# A nanobody on RsfS: reading an interface swap by swap

Our target is the bacterial ribosomal silencing factor RsfS.

Target sequence: MVETLEHIKNICELLDRKKGNDILVLDIRKLSSISDYFVIVSADSERGVKSLAENLVKDLKKKLKIKVRIDGLNDGRWVLIDSGDVITHIFHSDTRKVYDLESLWFEAKKVNPL

Starting nanobody, our first template, numbered sequentially from its first residue: QVQLQESGGGLVQAGGSLRLSCAASGSTYSPEAMGWYRQAPGKEREQVAGIYSGGSTGYADSVKGRFTISRDNDTVYLQMNSLKPEDTAVYYCAALYYFRDRPRSFGFYWGQGTQVTVSS

Backbone model:
């Protein structure tokens, strides 16, 4: 719990520093068992999405020695980074609007880790 | 390929009831989340109700107490009671899947929509 929230804080600080847009943290523990939290962020270009994803993966591997699962990196529209307790969704801003993932999960508690 | 099909829309007088269904097919997985959305002419699409794999449900404030979401396996239902003209919209279902055995582990799908018209 506490360690996971510090993990989320570090993710959000990195995403913000790398100019990720509209960072949102959802606590999904009461809704689903796939992870404890979603982190959702967007960028305005496919290159921006890929850059956010690559920076985050590099930081997670260096700091936590955790294998992460990466999905969708090559197309730069919806990249998923699964670090166990947290799944980070990095969207192209257009794709974020189409899928409306955060509205589907509207019952999840929004978390401010900072 | 997952496909979602809505049914049950139609014309009803204010105060009446309708039951919408959304049948999911094309996968052996159950959805992690399903929801109902609606879009009225000239308005943005809005969330109406959600149901999650853990059993929890949620509702927009505008429909609380009048609408009930439920699920039976891969079919989700929306029971709409005490309908008002402002409930007139195209209603869409959506589902999110997590596919543990696939390189693309998340799938998000929309239905094509079903019209609900509430006359005064």
């Amino acid at each position: 719990m506490v360690e996971t929230l510090e993990h989320i804080k570090n993710i959000c600080e990195l995403l913000d520093r790398k100019k990720g847009n509209d960072i949102l943290v959802l606590d999904i523990r009461k809704l689903s068992s796939i992870s404890d939290y979603f982190v959702i962020v967007s960028a305005d270009s496919e290159r921006g999405v890929k850059s956010l994803a690559e920076n985050l993966v590099k930081d997670l591997k260096k700091k936590l020695k955790i294998k992460v699962r990466i999905d969708g990196l090559n197309d730069g529209r919806w990249v998923l980074i699964d670090s166990g307790d947290v799944i980070t969704h990095i969207f192209h801003s257009d794709t974020r609007k189409v899928y409306d993932l955060e509205s589907l999960w509207f019952e999840a508690k929004k978390v401010n880790p900072l | 390929q997952v496909q979602l099909q809505e049914s049950g829309g139609g014309l009803v007088q204010a105060g009446g009831s309708l039951r919408l269904s959304c049948a999911a097919s094309g996968s052996t997985y159950s959805p992690e989340a399903m929801g109902w959305y609606r879009q009225a002419p000239g308005k943005e699409r809005e969330q109406v109700a959600g149901i999650y794999s853990g059993g929890s449900t949620g509702y927009a404030d505008s429909v609380k107490g009048r609408f009930t979401i439920s699920r039976d396996n891969d079919t989700v239902y929306l029971q709409m009671n005490s309908l008002k003209p402002e409930d007139t919209a195209v209603y869409y279902c959506a589902a999110l899947y997590y596919f543990r055995d696939r390189p693309r582990s998340f799938g998000f799908y929309w239905g094509q929509g079903t019209q609900v018209t509430v006359s005064s």

Everything said here about structure and binding comes from computer prediction; none of it has been measured.

## Y52L/S53T/S56R

This first mutant changes three neighbours in CDR2, and it is predicted to bind much more weakly than the template. Tyr52 of the binder rests against the target's Leu31, Trp105 and Glu107, and its side chain hydrogen-bonds to the backbone of Leu104. Leu52 keeps only Leu31 and Trp105. Ser56 gives up a hydrogen bond to the backbone of Lys30, while Arg56 gains a salt bridge with Glu107. Thr53 loses the slight contact Ser53 had. A likely reason for the drop is that leucine, having no polar group, cannot replace tyrosine's hydrogen bond, though the three swaps cannot be separated. The template stays as it was.

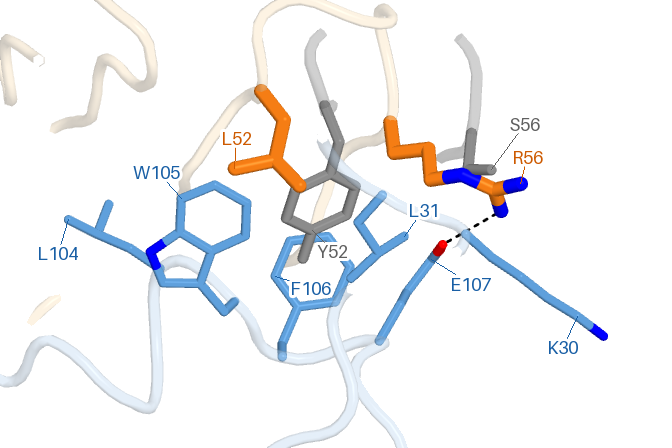
Y52L and S56R near target residues Lys30, Leu31, Leu104, Trp105, Phe106 and Glu107, with the old side chains gray, the new ones orange and the target blue. Only one of the repeated predictions is pictured each time, with dashes for its possible hydrogen bonds; the text follows the consensus of the predictions, so the two can differ.

## Y52R/G54L/Y59N

CDR2 again, and this combination is expected to reduce affinity by a large margin. Arg52 keeps the hydrogen bond to the backbone of Leu104 and adds a salt bridge with the target's Glu107, but it leaves Leu31. Leu54 now covers Leu31 and Ser32, where Gly54 had a backbone-to-backbone hydrogen bond with Leu31. Asn59 drops a marginal contact with Phe106 and Glu107. Nearby, binder Tyr37 loses its contact with Ser103. So a new charge pair does not rescue this mutant; perhaps tyrosine's aromatic ring is missed at 52. We keep the same template.

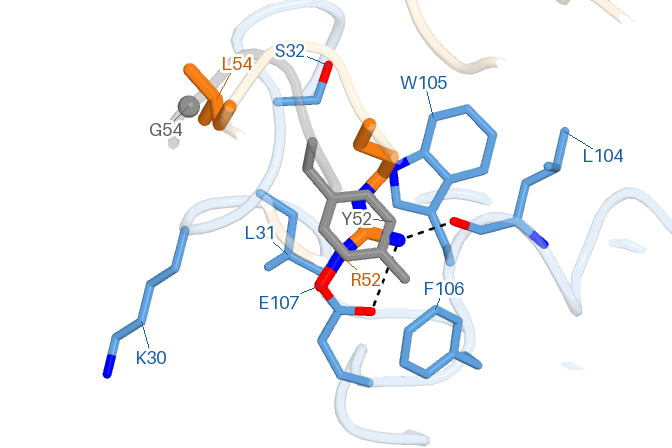
Y52R and G54L near target residues Lys30, Leu31, Ser32, Leu104, Trp105, Phe106 and Glu107.

## R104H/S105L

Now to CDR3, where this pair leaves the prediction about level with the template. Arg104 starts with a salt bridge to the target's Asp71, a contact with Trp78 and a hydrogen bond to that residue's backbone. His104 retains only a hydrogen bond to Asp71. Next door, Ser105 hydrogen-bonds to Asp71 through both side chain and backbone; Leu105 keeps the backbone bond and spreads over Arg69, Asp71 and Leu80. One plausible reading is that the greasy contact gained at 105 offsets the charge pairing lost at 104. With no clear gain, the swaps are not carried forward.

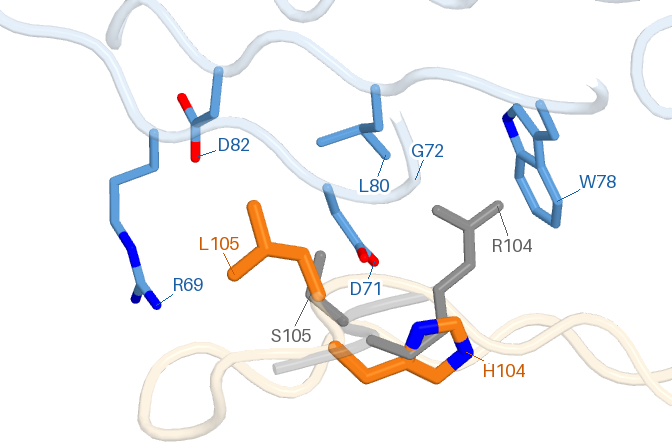
R104H and S105L near target residues Arg69, Asp71, Gly72, Trp78, Leu80 and Asp82.

## G58D/Y98N/F99V

One swap in CDR2 and two in CDR3 give a mutant that falls far behind in the prediction. In the template, Tyr98 lies against the target's Ile34 and hydrogen-bonds to Asp82. Gly58 and Phe99 make only marginal contacts, the first with Phe106 and Glu107, the second with Arg69. The model cannot place this mutant reliably, so we have no new contacts to read. The loss of an aromatic side chain at 98 is a reasonable suspect, but the other two swaps may contribute. The template is unchanged.

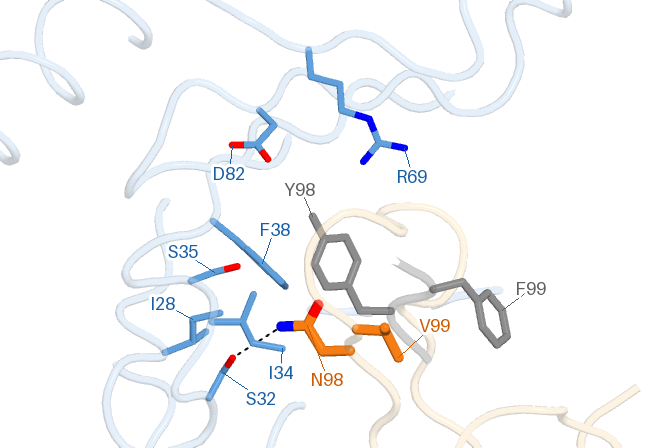
Y98N and F99V near target residues Ile28, Ser32, Ile34, Ser35, Phe38, Arg69 and Asp82.

## L96D/P103D

Two acids enter CDR3, and the predicted effect is positive. Leu96 sits against the target's Leu101 and Trp105; Asp96 stays near Leu101 and forms a hydrogen bond to Trp105. Position 103 has only slight contact with the target before and after. Around them, Glu32 reaches Trp105, Tyr98 reaches Leu80, and Arg104 lets go of Asp71 and Trp78. The new polar contact with Trp105 may help, though P103D came along and could matter too. Both aspartates are carried forward in a new template.

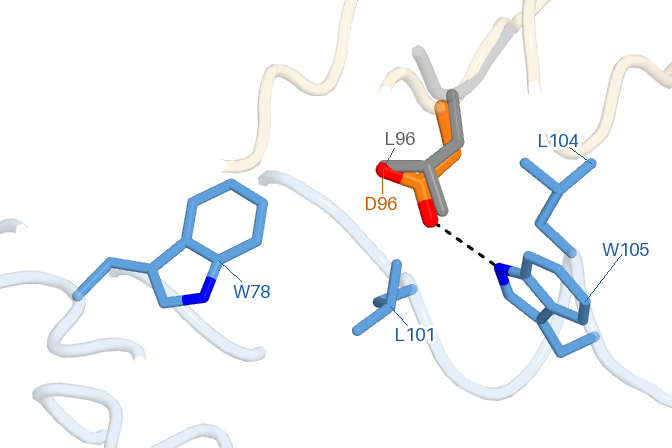
L96D near target residues Trp78, Leu101, Leu104 and Trp105.

## M34W/R104H/S105L

The pair at 104 and 105 returns on the new template, joined by a CDR1 swap, and this mutant comes out ahead in the prediction. Arg104 now lies close to the target's Arg69, a like charge, while pairing with Asp82. His104 hydrogen-bonds to Asp71 instead. Leu105 covers Arg69, Ile70, Asp71 and Leu80 and adds a backbone hydrogen bond to Asp71. At 34, both Met and Trp have only a slight contact with Leu104. Easing the arginine-arginine repulsion may be why the pair fares better here than on the starting design, but M34W is not ruled out as a contributor. All three swaps join the template.

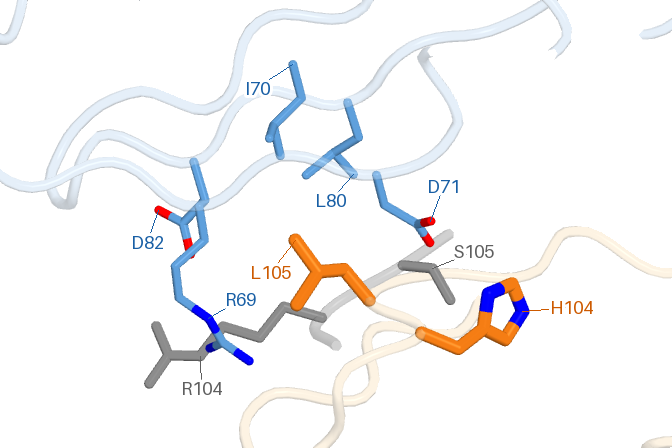
R104H and S105L near target residues Arg69, Ile70, Asp71, Leu80 and Asp82.

## A33I/G58N

One swap in CDR1 and one in CDR2: this mutant is predicted to bind much more weakly. Curiously, Ile33 touches the same target residues as Ala33, namely Leu104 and Trp105, and Asn58 even gains contact with Phe106. What changes is the surroundings. Tyr37 loses its hydrogen bond to the backbone of Leu104, and Arg45 loses one to the backbone of Val98. The bulkier isoleucine may disturb its neighbours, but the contacts alone do not settle it. The template stands.

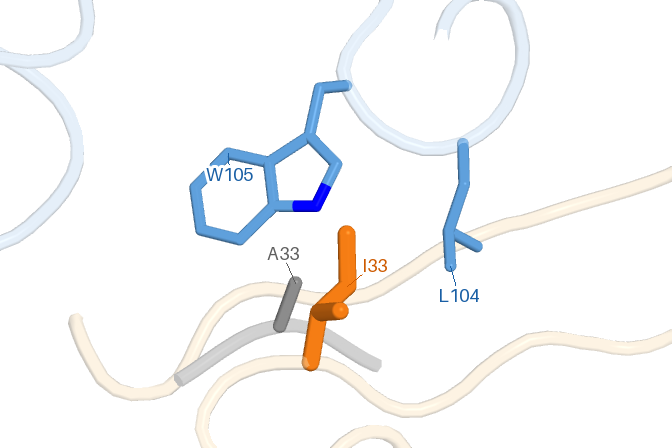
A33I near target residues Leu104 and Trp105.

## Y59M/D103R/F106Y

Three scattered swaps, and the prediction hardly moves. Tyr106 keeps Phe106's contacts with the target's Asp71, Trp78 and Leu80, and its side chain adds a hydrogen bond to the backbone of Trp78. Positions 59 and 103 touch the target only marginally in either form, even though D103R reverses a charge. Tyrosine keeps the aromatic ring, which probably explains why 106 accepts it. Being no better, the mutant is set aside.

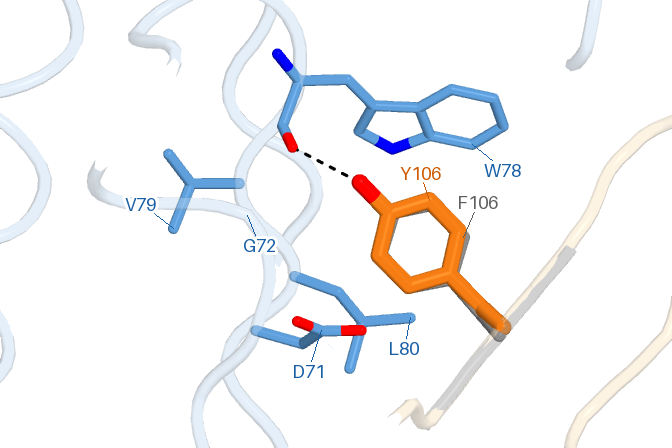
F106Y near target residues Asp71, Gly72, Trp78, Val79 and Leu80.

## W34M/G54L/F99Y

Here Trp34 goes back to the original Met, alongside one swap in CDR2 and one in CDR3, and the mutant is expected to enhance affinity. Leu54 holds on to the backbone hydrogen bond with the target's Leu31 and adds side-chain contact with Leu31 and Ser32. Ser53 trades a hydrogen bond to Ser32 for a backbone-to-backbone one with Leu31. Met34 is as marginal as Trp34 was, and Tyr99 gains only a slight touch on Arg69. Extra nonpolar contact at 54 is the likeliest source of the gain, though the swaps were not tested apart. All three enter the template.

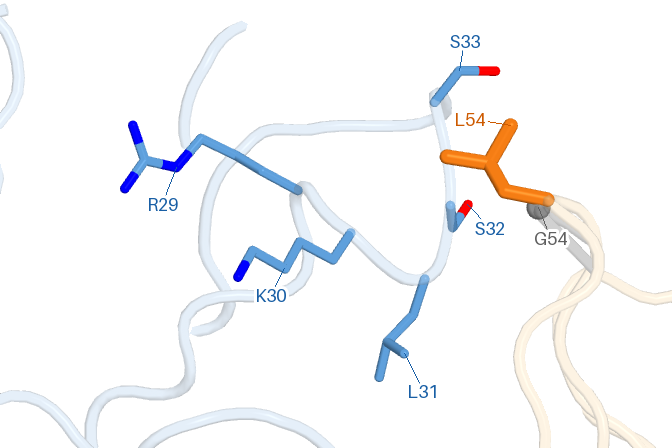
G54L near target residues Arg29, Lys30, Leu31, Ser32 and Ser33.

## A33I/L54D/F106T

Each CDR contributes one swap, and the predicted effect is strongly negative. Asp54 loses both the backbone hydrogen bond and the firm contact that Leu54 has with the target's Leu31. Thr106 still meets Trp78 and Leu80 but no longer Asp71. Ile33 again touches Leu104 and Trp105, just as Ala33 does. Replacing nonpolar side chains with smaller, more polar ones at 54 and 106 probably costs contact, but no single swap can take the blame. The template does not change.

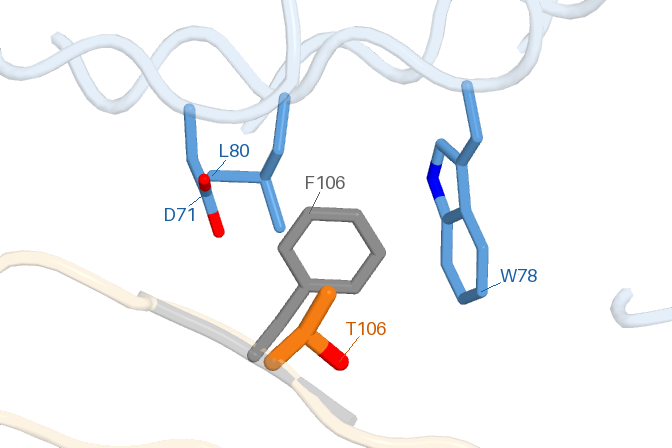
F106T near target residues Asp71, Trp78 and Leu80.

## Y52W/D96I/F108L

Three contact positions change at once, and this mutant comes out far behind in the prediction. Trp52 covers the target's Leu31, Trp105, Phe106 and Glu107 but loses the hydrogen bond to the backbone of Leu104. Ile96 lies against Leu104 and Trp105 without Asp96's hydrogen bond to Trp105. Leu108 keeps Leu104 and gives up Trp78, Tyr99 and Leu101. More nonpolar surface at 52 and 96 evidently does not pay its way here, perhaps because polar contacts go missing. We return to the template.

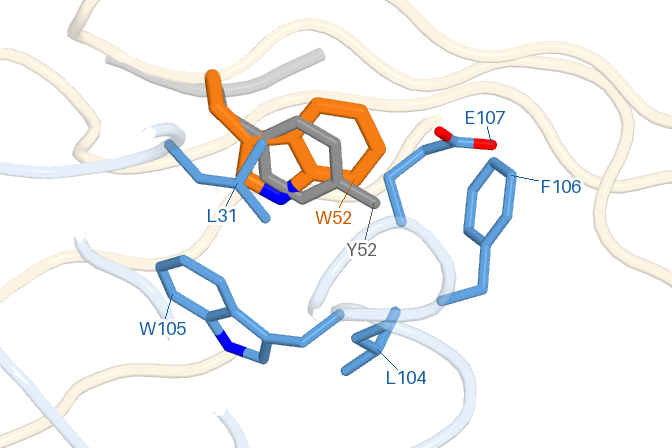
Y52W near target residues Leu31, Leu104, Trp105, Phe106 and Glu107.

## G35W/R100I

A large ring goes into CDR1 and a charge leaves CDR3; the result is predicted to bind much more weakly. Trp35 does find partners, contacting the target's Leu104 and Trp105 and hydrogen-bonding to the backbone of Leu104. Arg100, however, had a salt bridge with Asp82, a side-chain hydrogen bond to the backbone of Ile34 and a backbone one to Arg69. Ile100 has no lasting contact at all. An uncharged side chain cannot pair with Asp82, which likely hurts, although the bulk at 35 may hurt as well. The template holds.

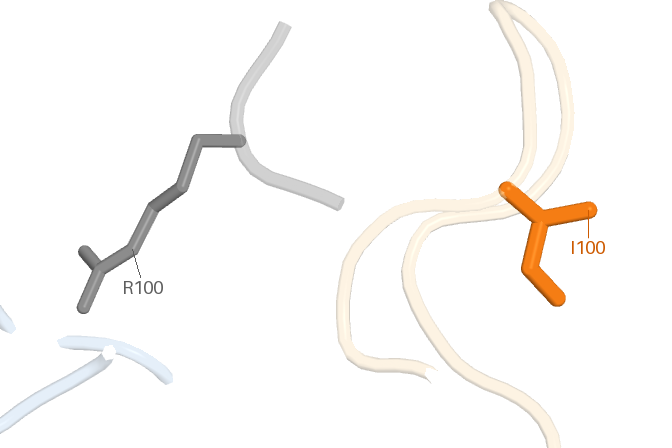
R100I, with the old binder laid onto the new pose; no target residue is close enough to be drawn.

## G50Y/Y98R/L105I

One CDR2 swap and two in CDR3 are expected to reduce affinity sharply. Tyr98 in the current template contacts Ile34, Phe38, Leu80, Ile87 and His89 of the target, and hydrogen-bonds to His89. Leu105 covers Arg69, Ile70, Asp71 and Leu80, while Gly50 just grazes Phe106. As with Y98N, the model offers no trustworthy placement, so the new contacts are unknown. A charged arginine among so many nonpolar neighbours is a likely problem, but not a proven one. Nothing is carried forward.

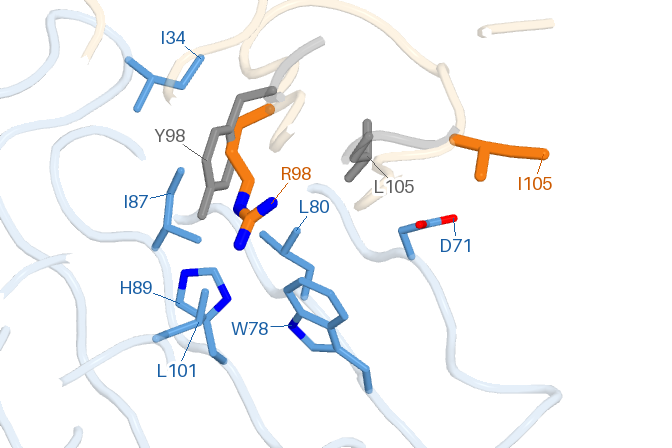
Y98R and L105I near target residues Ile34, Asp71, Trp78, Leu80, Ile87, His89 and Leu101.

## L54G/D96L/F108Y

Two of these swaps restore starting residues, and the mutant is predicted to bind far more weakly. Gly54 keeps the backbone hydrogen bond with the target's Leu31 but loses the side-chain contact with Leu31 and Ser32. Leu96 touches Leu101 and Trp105 without the hydrogen bond to Trp105. Tyr108 stays on Trp78, Tyr99 and Leu104, leaves Leu101, and gains a hydrogen bond to the backbone of Tyr99. Losing nonpolar contact at 54 probably contributes; how the loss divides among the three is unclear. The template remains.

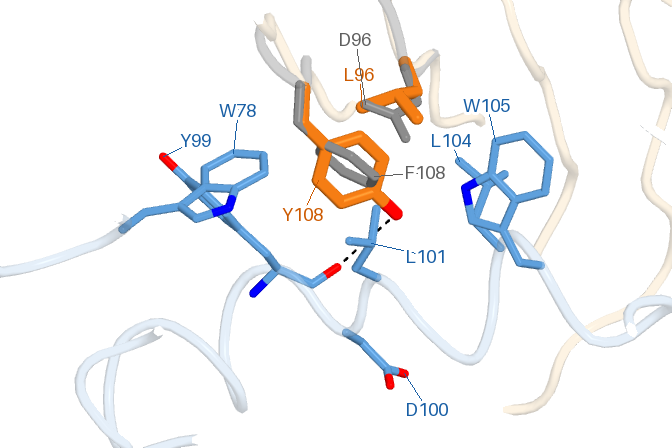
D96L and F108Y near target residues Trp78, Tyr99, Asp100, Leu101, Leu104 and Trp105.

## Y52W/R100H/F108T

Again a large predicted loss. This time Trp52 keeps the hydrogen bond to the backbone of Leu104 as well as contacts with the target's Leu31, Trp105, Phe106 and Glu107, so its own contacts show no deficit. The other two positions do. His100 has no stable contact, and the salt bridge with Asp82 is gone. Thr108 meets only Tyr99, where Phe108 also reached Trp78, Leu101 and Leu104. Threonine's small size fits that shrinkage. The template is kept.

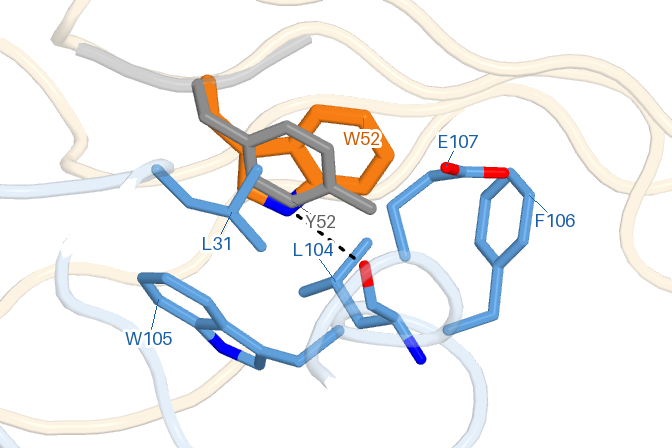
Y52W near target residues Leu31, Leu104, Trp105, Phe106 and Glu107.

## Y52L/Y59F/Y99H

Three tyrosines are replaced, and the mutant lands far behind the template in the prediction. Leu52 repeats what it did on the starting design: it stays near the target's Leu31 and Trp105 but loses Glu107 and the hydrogen bond to the backbone of Leu104. Phe59 and His99 change contacts that were marginal anyway. The missing polar group at 52 is the most visible loss, without being proven as the cause. The template stays.

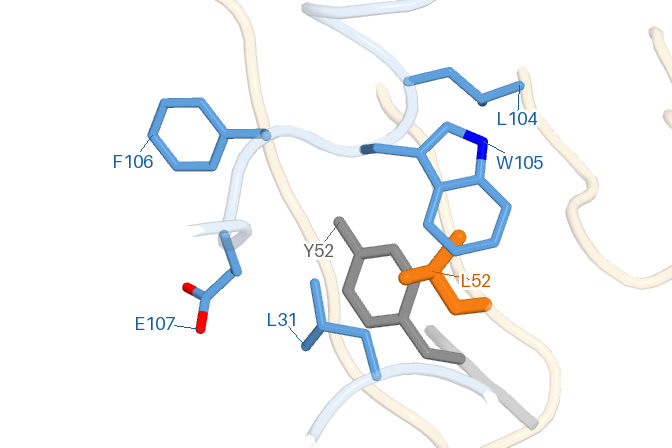
Y52L near target residues Leu31, Leu104, Trp105, Phe106 and Glu107.

## The best design

The overall best is the W34M/G54L/F99Y mutant. Relative to the start it carries G54L/L96D/F99Y/P103D/R104H/S105L, and it is predicted to bind much more tightly.

Best nanobody sequence: QVQLQESGGGLVQAGGSLRLSCAASGSTYSPEAMGWYRQAPGKEREQVAGIYSLGSTGYADSVKGRFTISRDNDTVYLQMNSLKPEDTAVYYCAADYYYRDRDHLFGFYWGQGTQVTVSS

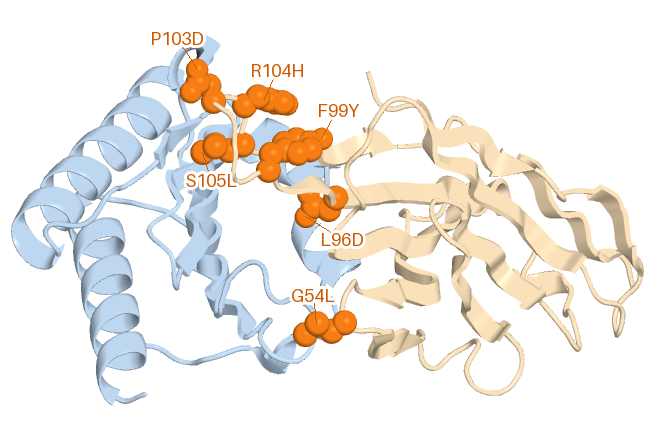
The whole final complex, target pale blue and binder pale orange, with the side chains that differ from the start as orange spheres.

## What this target wants from a binder

The predictions favor a CDR2 that grips the target's Leu31 and the Leu104 to Glu107 stretch. Tyr52 is the side chain to keep: Leu, Arg and Trp all appear in much weaker mutants, always with partners. At 54, a nonpolar Leu is favored over Gly or Asp, although G54L also appeared in one losing combination.

In CDR3, they favor an acid at 96 beside Trp105, an aromatic Tyr at 98 in the nonpolar pocket around Ile34, and a positive Arg at 100 facing Asp82. His104 with Leu105 suits the strand around Asp71, but the pair's benefit depends on the template. Position 106 wants an aromatic ring, Phe or Tyr. Phe108 is best left alone, since Leu, Tyr and Thr all came with large predicted losses. Position 103 looks tolerant.

What to avoid: extra bulk at 33, and probably at 35 and 50; substitutions at 58; and trading away Arg100 or Tyr98. Most swaps were tested in company, so treat these as leanings, not rules.